# Designing a minibinder against Macrostomum lignano profilin

This site on profilin from Macrostomum lignano mixes oily side chains with charges of both signs. A binder has to cover exposed phenylalanine and leucine while giving the surrounding arginines and carboxylates either a partner or access to water. Since every structure and outcome here comes from a model, experiments might show something different.

Target sequence: MSEPSDWRRKRWQEWLKINICSEREDIVASVVSRRAPRPAPVLWGSTADPDSTPTESELRAILFAFLDPHEAYSAGLSLHGRRYRLLRAEPGLLFGRCVADDDYLYCLMAVNSALLVSFSTLEMAPYCEAVVQRAACYLHENSY

Starting binder, a minibinder of 91 residues: GVQKLIDKYLKEMLKIAKKYGKDLEKAKKEMEKVMKKAEKEMKKVAKEHPELAEELEEARASIEYLMEDMLEFVEQAIKTGSKVSFVSVNN

Predicted structure:
């Protein structure tokens, strides 16, 4: 993103709260630039507090997993310093479970220029996946 | 979009890194062929869509960076007698 400003980050945060989190506190979401992980990854917005940007190494591994998930299935992935076991990979989708916390899941969706990241409980997982997919379609239709 | 071009060529390079993970010279040679293809296609797209020229140059640089990163993984795998790996186990 060439426009990292406070108001843009707040707009993304509000969009995430409405479109992915549905104003729930047990669902956390962020949008990260997926283009050119060099230089550093760019966080567009997040509902996490405190928020955090994936490291370059974390983003690179995630992008490679979207291209070929075989290695990630056996070794897992890291995001925000936590380790996740990959449970399912489909075109543009990675779904997994935190190694240290059985009830903490992630769902990642790739769009053209961004990565949607969502975390939820196991109970909310089917709902979270559905809203993340809908949000990704929405971003795709709006040229992201 | 431009990201789809990036993903396309990185997927080809990833296959090369895994296929030729024991032969750094061959991996370099094959990846350079893919890089030349990517540069040619991006030049064609930039000619057809001049407004994307800066974005396409960023894409070219990104592909080159990740190609070099993949070749480093191949080199390390050869030195350690391991398979090429793009996922850190000690992260």

At the start, the binder's first helix lies against target Arg34, Arg35, Leu67 and Asp68. Its third helix meets Arg35, Arg38, Glu56, Arg60 and Phe64, and a loop near its C-terminus reaches Phe64, Glu71 and Ala72. All changes are made in the binder.

## 1. Tyr65→Trp

With Tyr65→Trp, the design is predicted to bind worse than the starting one. Tyr65, in the third helix, rests against target Arg38 and hydrogen-bonds to Glu56. Tryptophan is still aromatic, but it is bulkier and has no hydroxyl, so it may not serve both partners. The model finds no reliable placement for this design, and Tyr65 stays.

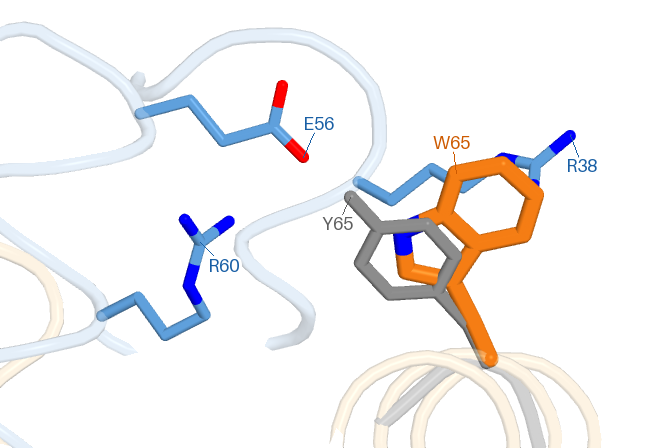
Tyr65→Trp overlaid on the earlier pose near Arg38, Glu56 and Arg60, with the old side chain gray, the new one orange and target residues blue. Throughout, dashed lines are the polar contacts of just the one model drawn; the text counts only contacts that most of the models share.

## 2. Lys18→Ile

Lys18→Ile sharply reduces predicted binding. In the first helix, Lys18 forms a salt bridge, a pairing of opposite charges, with target Asp68. Isoleucine cannot make that pairing, which probably helps explain why the complex no longer has a dependable pose. The lysine is kept.

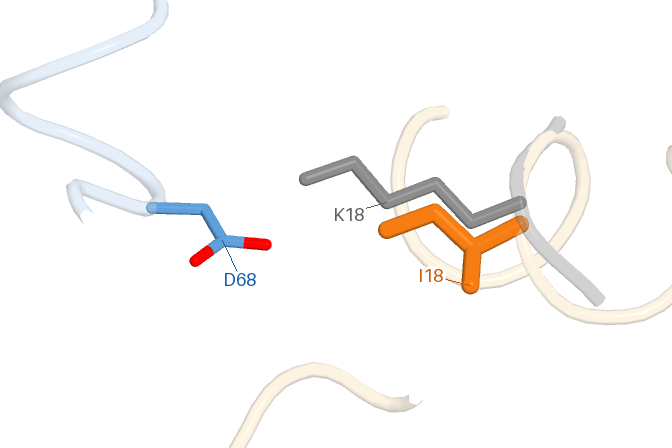
Lys18→Ile beside target Asp68, superimposed on the earlier pose.

## 3. Leu66→Ile

The design carrying Leu66→Ile is predicted to bind much worse. Leu66, in the third helix, lies against target Phe64. Isoleucine is just as large and oily, but it branches closer to the backbone. No convincing pose emerges, suggesting that shape matters here, and leucine remains.

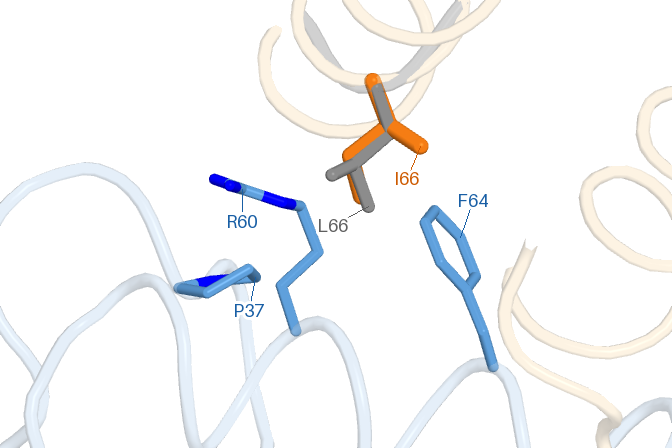
Leu66→Ile in the earlier pose, with target Pro37, Arg60 and Phe64.

## 4. Met70→Leu and Phe86→Tyr

Together, Met70→Leu and Phe86→Tyr leave predicted binding greatly reduced. Met70 in the third helix and Phe86 in the loop both touch target Phe64, and the backbone of Phe86 hydrogen-bonds to Glu71. Leucine is less flexible than methionine, while tyrosine adds a polar hydroxyl. Either could disturb the fit, but the pose is too uncertain to say, and both are dropped.

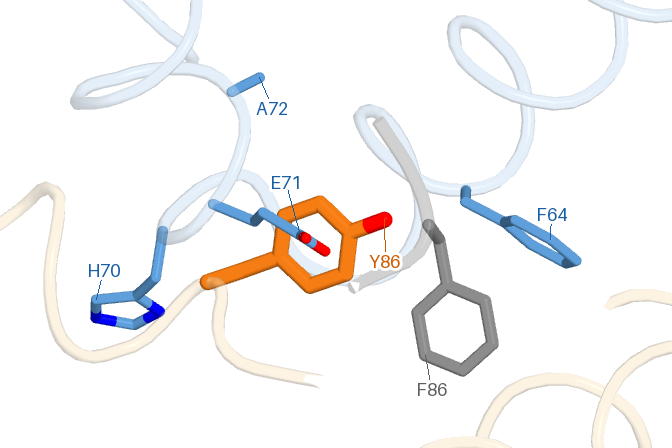
Phe86→Tyr laid onto the earlier pose near target Phe64, His70, Glu71 and Ala72.

## 5. Ser62→Arg and Val87→Ile

Predicted binding falls steeply with Ser62→Arg and Val87→Ile. Ser62, in the third helix, only grazes target Ala36, while Val87 in the loop sits against Glu71 and Ala72. Both replacements are larger, and arginine brings positive charge toward an arginine-rich target loop. Crowding or repulsion is plausible, though the design has no trustworthy pose and the changes cannot be judged separately. Neither is kept.

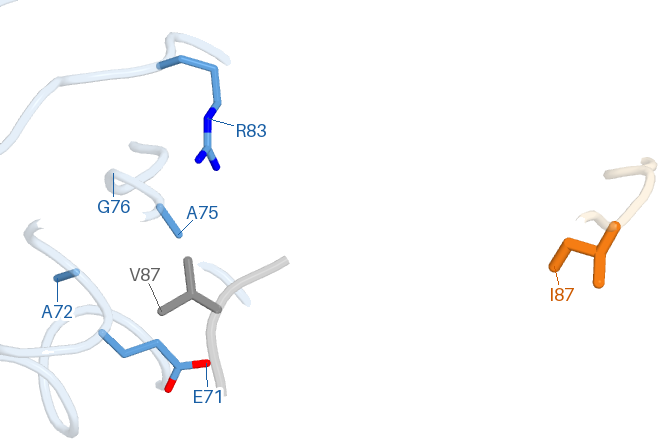
Val87→Ile placed in the earlier pose among target Glu71, Ala72, Ala75, Gly76 and Arg83.

## 6. Tyr65→Met and Met70→Ile

This design combines Tyr65→Met with Met70→Ile and is predicted to bind far worse. Methionine lacks the ring and hydroxyl with which Tyr65 meets target Arg38 and Glu56. Isoleucine puts a shorter, branched side chain where Met70 reaches Phe64. Either change could account for the loss of a credible pose, and the starting design stands.

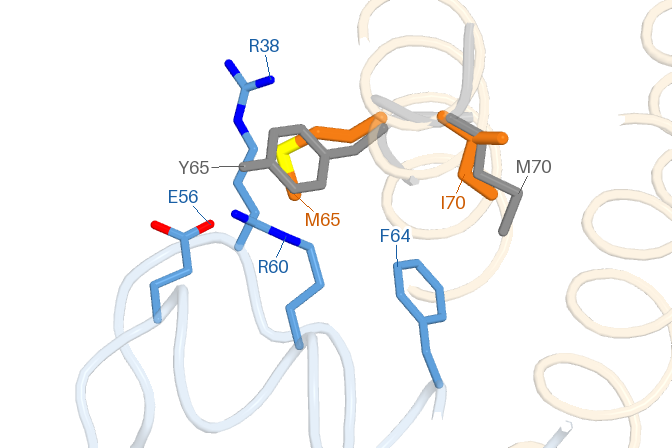
Tyr65→Met and Met70→Ile overlaid on the earlier pose, with target Arg38, Glu56, Arg60 and Phe64.

## 7. Leu14→Lys

After Leu14→Lys, predicted binding is much reduced. Leu14, in the first helix, just brushes target Leu67 and Asp68. Lysine could in principle pair with the aspartate, yet the model cannot place this binder with confidence. A charge may be costly so close to the oily Leu67. The change is discarded.

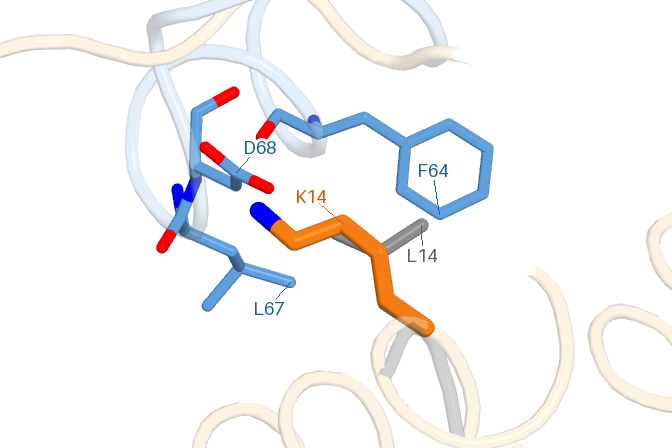
Leu14→Lys superimposed on the earlier pose near target Phe64, Leu67 and Asp68.

## 8. Leu14→Tyr and Val87→Gln

With Leu14→Tyr and Val87→Gln, the design is predicted to bind better. Where leucine made only glancing contact, Tyr14 settles against target Leu67 and Asp68 and hydrogen-bonds to Asp68 and Glu71. Gln87 keeps valine's contacts with Glu71 and Ala72, extends to Ala61 and Ala75, and hydrogen-bonds to the backbone of Ala61. Small alanines leave backbone accessible, which plausibly suits a long side chain with an amide tip.

Elsewhere, binder Lys18 switches its salt bridge from Asp68 to Glu71, and binder Asp7 leaves Leu67. Either change could be behind the gain, and both pass into the new best design so far.

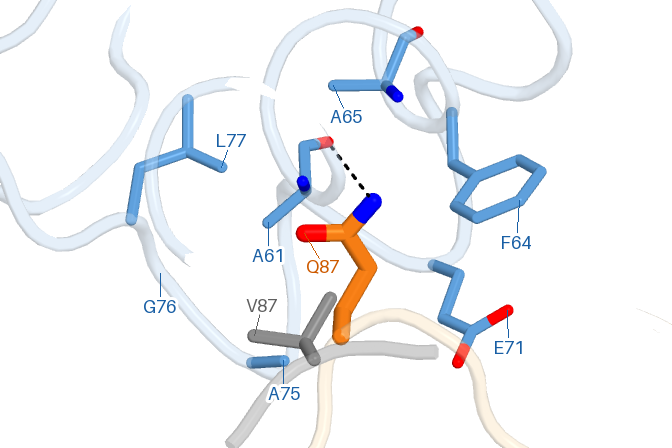
Val87→Gln with target Ala61, Phe64, Ala65, Glu71, Ala75, Gly76 and Leu77.

## 9. Tyr14→Leu and Asp69→Tyr

Predicted binding is improved by Tyr14→Leu together with Asp69→Tyr. The pose shifts, and the restored Leu14, though without tyrosine's hydrogen bonds, now nestles against target Phe64, Leu67 and Asp68. In the third helix, Asp69 had a salt bridge with target Arg60. Tyr69 instead lies against Arg60, Ala61 and Phe64. An aromatic ring can complement both arginine's flat, charged end and an oily neighbor, which may outweigh an exposed charge pair.

Binder Val2 and Gln3 gain backbone hydrogen bonds to target Asn112, and Lys18 returns from Glu71 to Asp68. The Asp7 salt bridge to target Arg34 and the Ser85 hydrogen bond to Glu71 disappear. The gain belongs to the pair of changes, and the best design so far now differs from the start by Tyr69 and Gln87.

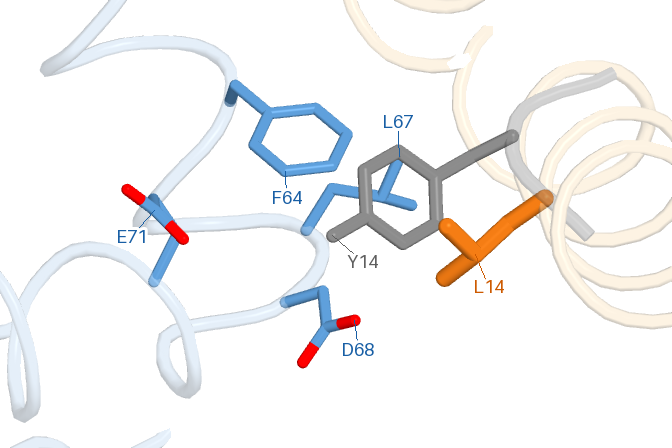
Tyr14→Leu near target Phe64, Leu67, Asp68 and Glu71.

## 10. Glu58→Ala and Glu72→Asp

Making Glu58→Ala and Glu72→Asp gives a design that is predicted to bind much worse. In the third helix, Glu58 leans on target Arg35 and Glu72 forms a salt bridge with Arg60. Alanine gives up both reach and charge, whereas aspartate keeps the charge on a shorter arm. With no reliable pose, the cause is unresolved, and neither change is retained.

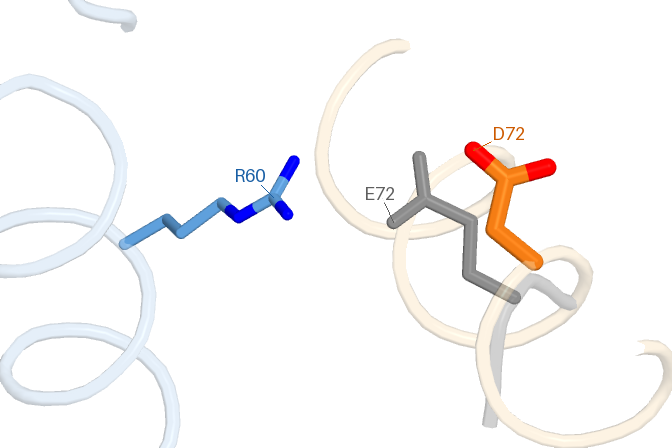
Glu72→Asp beside target Arg60, laid onto the earlier pose.

## 11. Glu72→Lys

Glu72→Lys improves predicted binding. The salt bridge with target Arg60 vanishes, and Lys72 makes no lasting contact with the target. As the pose shifts, binder Tyr65 gains a hydrogen bond to Arg60, Leu66 meets Phe64, and Ser85 bonds to Glu71 again. Binder Val2 loses its bond to Asn112, and Phe73 leaves Glu71.

Lysine's own contacts do not explain the gain. Releasing Arg60 may allow the rest of the interface to seat more favorably. This becomes the best design so far.

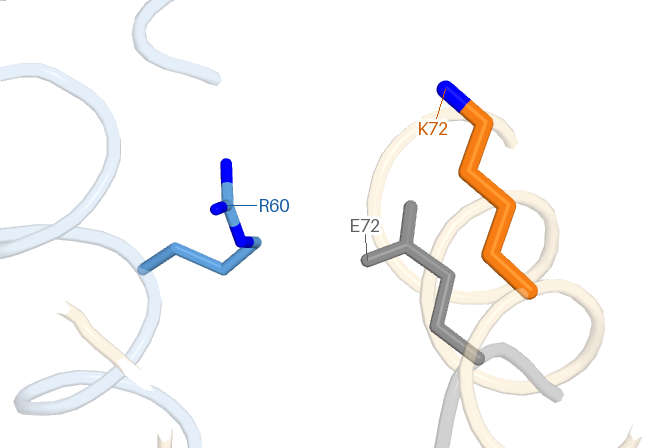
Glu72→Lys next to target Arg60.

## 12. Phe86→Tyr

With Phe86→Tyr as its only change, the design is predicted to bind worse. Phe86 lay against target Phe64 and bonded to Glu71 through its backbone, but Tyr86 holds no persistent contact. In the shifted pose, the contacts just gained by binder Tyr65, Leu66 and Ser85 are lost, and Lys72 comes near the like-charged Arg60. The hydroxyl seems poorly accommodated, which may also have contributed in design 4. Phenylalanine stays.

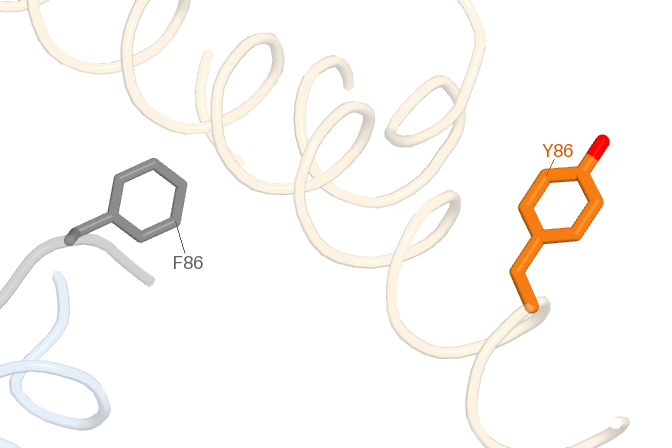
Phe86→Tyr with the old binder laid onto the new pose, where no target residue is near enough to be drawn.

## 13. Gln3→Val and Ile6→Val

Gln3→Val and Ile6→Val bring a large reduction in predicted binding. Early in the first helix, Gln3 touches target Arg34 and Asn112 and hydrogen-bonds to Arg35 and, through backbone, to Asn112. Val3 merely touches Asn112. Val6 loses the contact that isoleucine had with Arg35.

The pose moves, also separating binder Tyr65 from Glu56, Leu66 from Phe64 and Gln87 from Ala75. The shorter side chains probably loosen this end of the interface, though their individual shares are unknown. Both are set aside.

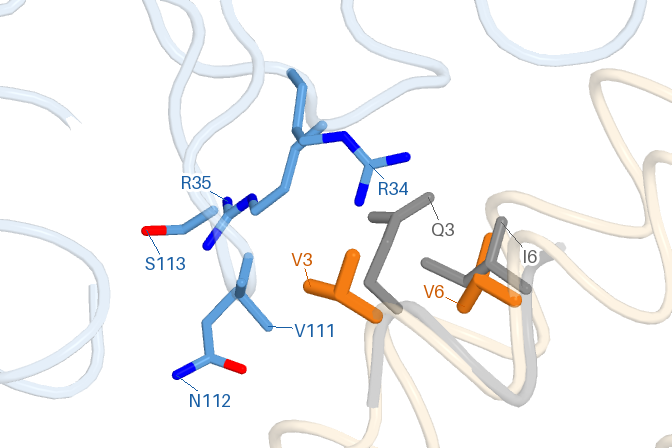
Gln3→Val and Ile6→Val with target Arg34, Arg35, Val111, Asn112 and Ser113.

## 14. Glu55→Gly

Predicted binding is greatly reduced by Glu55→Gly. From the third helix, Glu55 forms a salt bridge with target Arg35 and a hydrogen bond with Asn112. Glycine has no side chain to make either, and it also tends to destabilize helices. Farther away, binder Tyr65 loses its hydrogen bond to Arg60, and Gln87 loses those to Ala61 and Glu71. The glutamate appears to steady more than its own neighborhood, and it is retained.

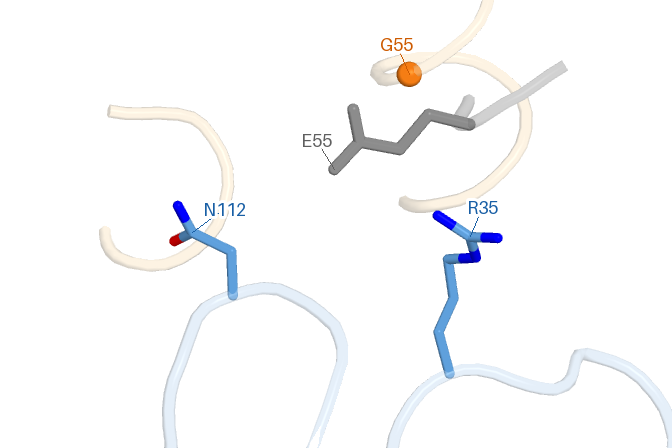
Glu55→Gly near target Arg35 and Asn112.

## 15. Tyr69→Asp and Gln87→Val

The design with Tyr69→Asp and Gln87→Val is predicted to bind far worse. These changes restore the starting residues, removing the ring that lies on target Arg60 and the amide that reaches the backbone of Ala61. No dependable pose remains. Lys72, now the only difference from the start, therefore seems to need at least one of Tyr69 and Gln87, and both stay.

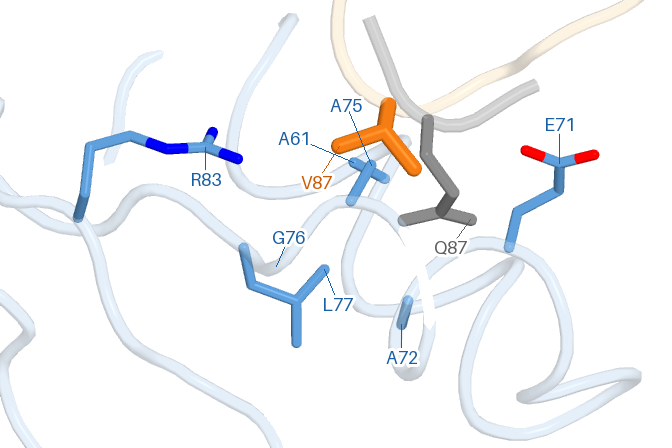
Gln87→Val with target Ala61, Glu71, Ala72, Ala75, Gly76, Leu77 and Arg83.

## 16. Lys47→Glu and Leu66→Ile

Combining Lys47→Glu with Leu66→Ile strongly reduces predicted binding. Position 47, in the second helix, has no stable target contact with either residue. Ile66 touches target Leu63 instead of Phe64, and the pose shifts. Binder Tyr65 loses Arg38 and its bond to Arg60, though it gains a bond to the backbone of Glu56. Binder Phe73 meets Glu71, while Ser85 lets go of it. Design 3 makes isoleucine the likelier cause, but an indirect effect of Glu47 is possible. Neither change is kept.

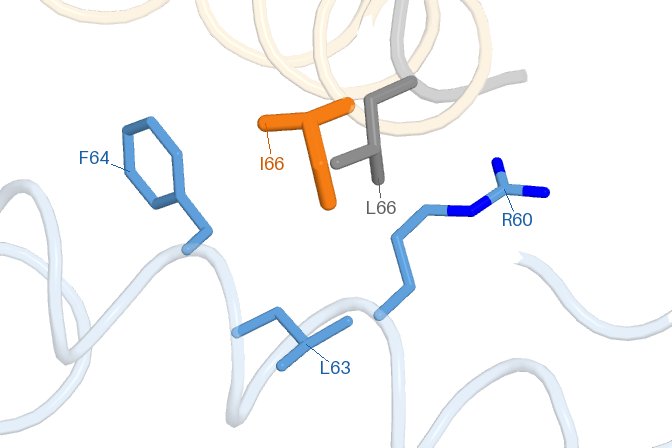
Leu66→Ile among target Arg60, Leu63 and Phe64.

## What this target wants from a binder

The best design overall is design 11, carrying Asp69→Tyr, Glu72→Lys and Val87→Gln. It is predicted to bind far better than the start, and its interface is modelled with confidence.

Final binder sequence: GVQKLIDKYLKEMLKIAKKYGKDLEKAKKEMEKVMKKAEKEMKKVAKEHPELAEELEEARASIEYLMEYMLKFVEQAIKTGSKVSFQSVNN

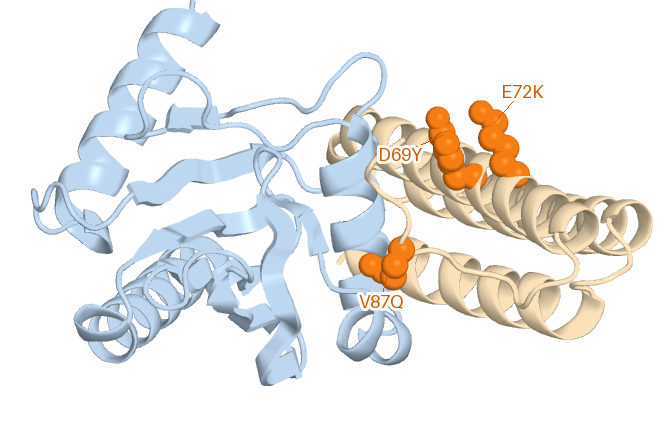
The whole final complex, with the target pale blue, the binder pale orange and side chains that differ from the start as orange spheres.

The predictions favor a closely fitted hydrophobic center. Binder Leu14, Leu66, Met70, Phe73 and Phe86 surround target Phe64, while Leu10 and Leu14 cover Leu67.

Around that center, they favor polar side chains with enough reach. Binder Lys18 pairs with target Asp68, and Glu55 and Gln3 engage Arg35 and Asn112, with Ile6 alongside Arg35. Gln87 bonds to the backbone of Ala61, and Ser85 to Glu71. At target Arg60, the favored arrangement is aromatic, with binder Tyr69 against it and Tyr65 hydrogen-bonding to both it and Glu56. With those in place, Lys72 fares better than a salt-bridging glutamate.

The predictions argue against isoleucine at binder position 66, a hydroxyl on the ring at 86, lysine at 14 and tryptophan at 65. They also discourage removing the charged side chains at 18 or 55, or shortening 3 and 6 together.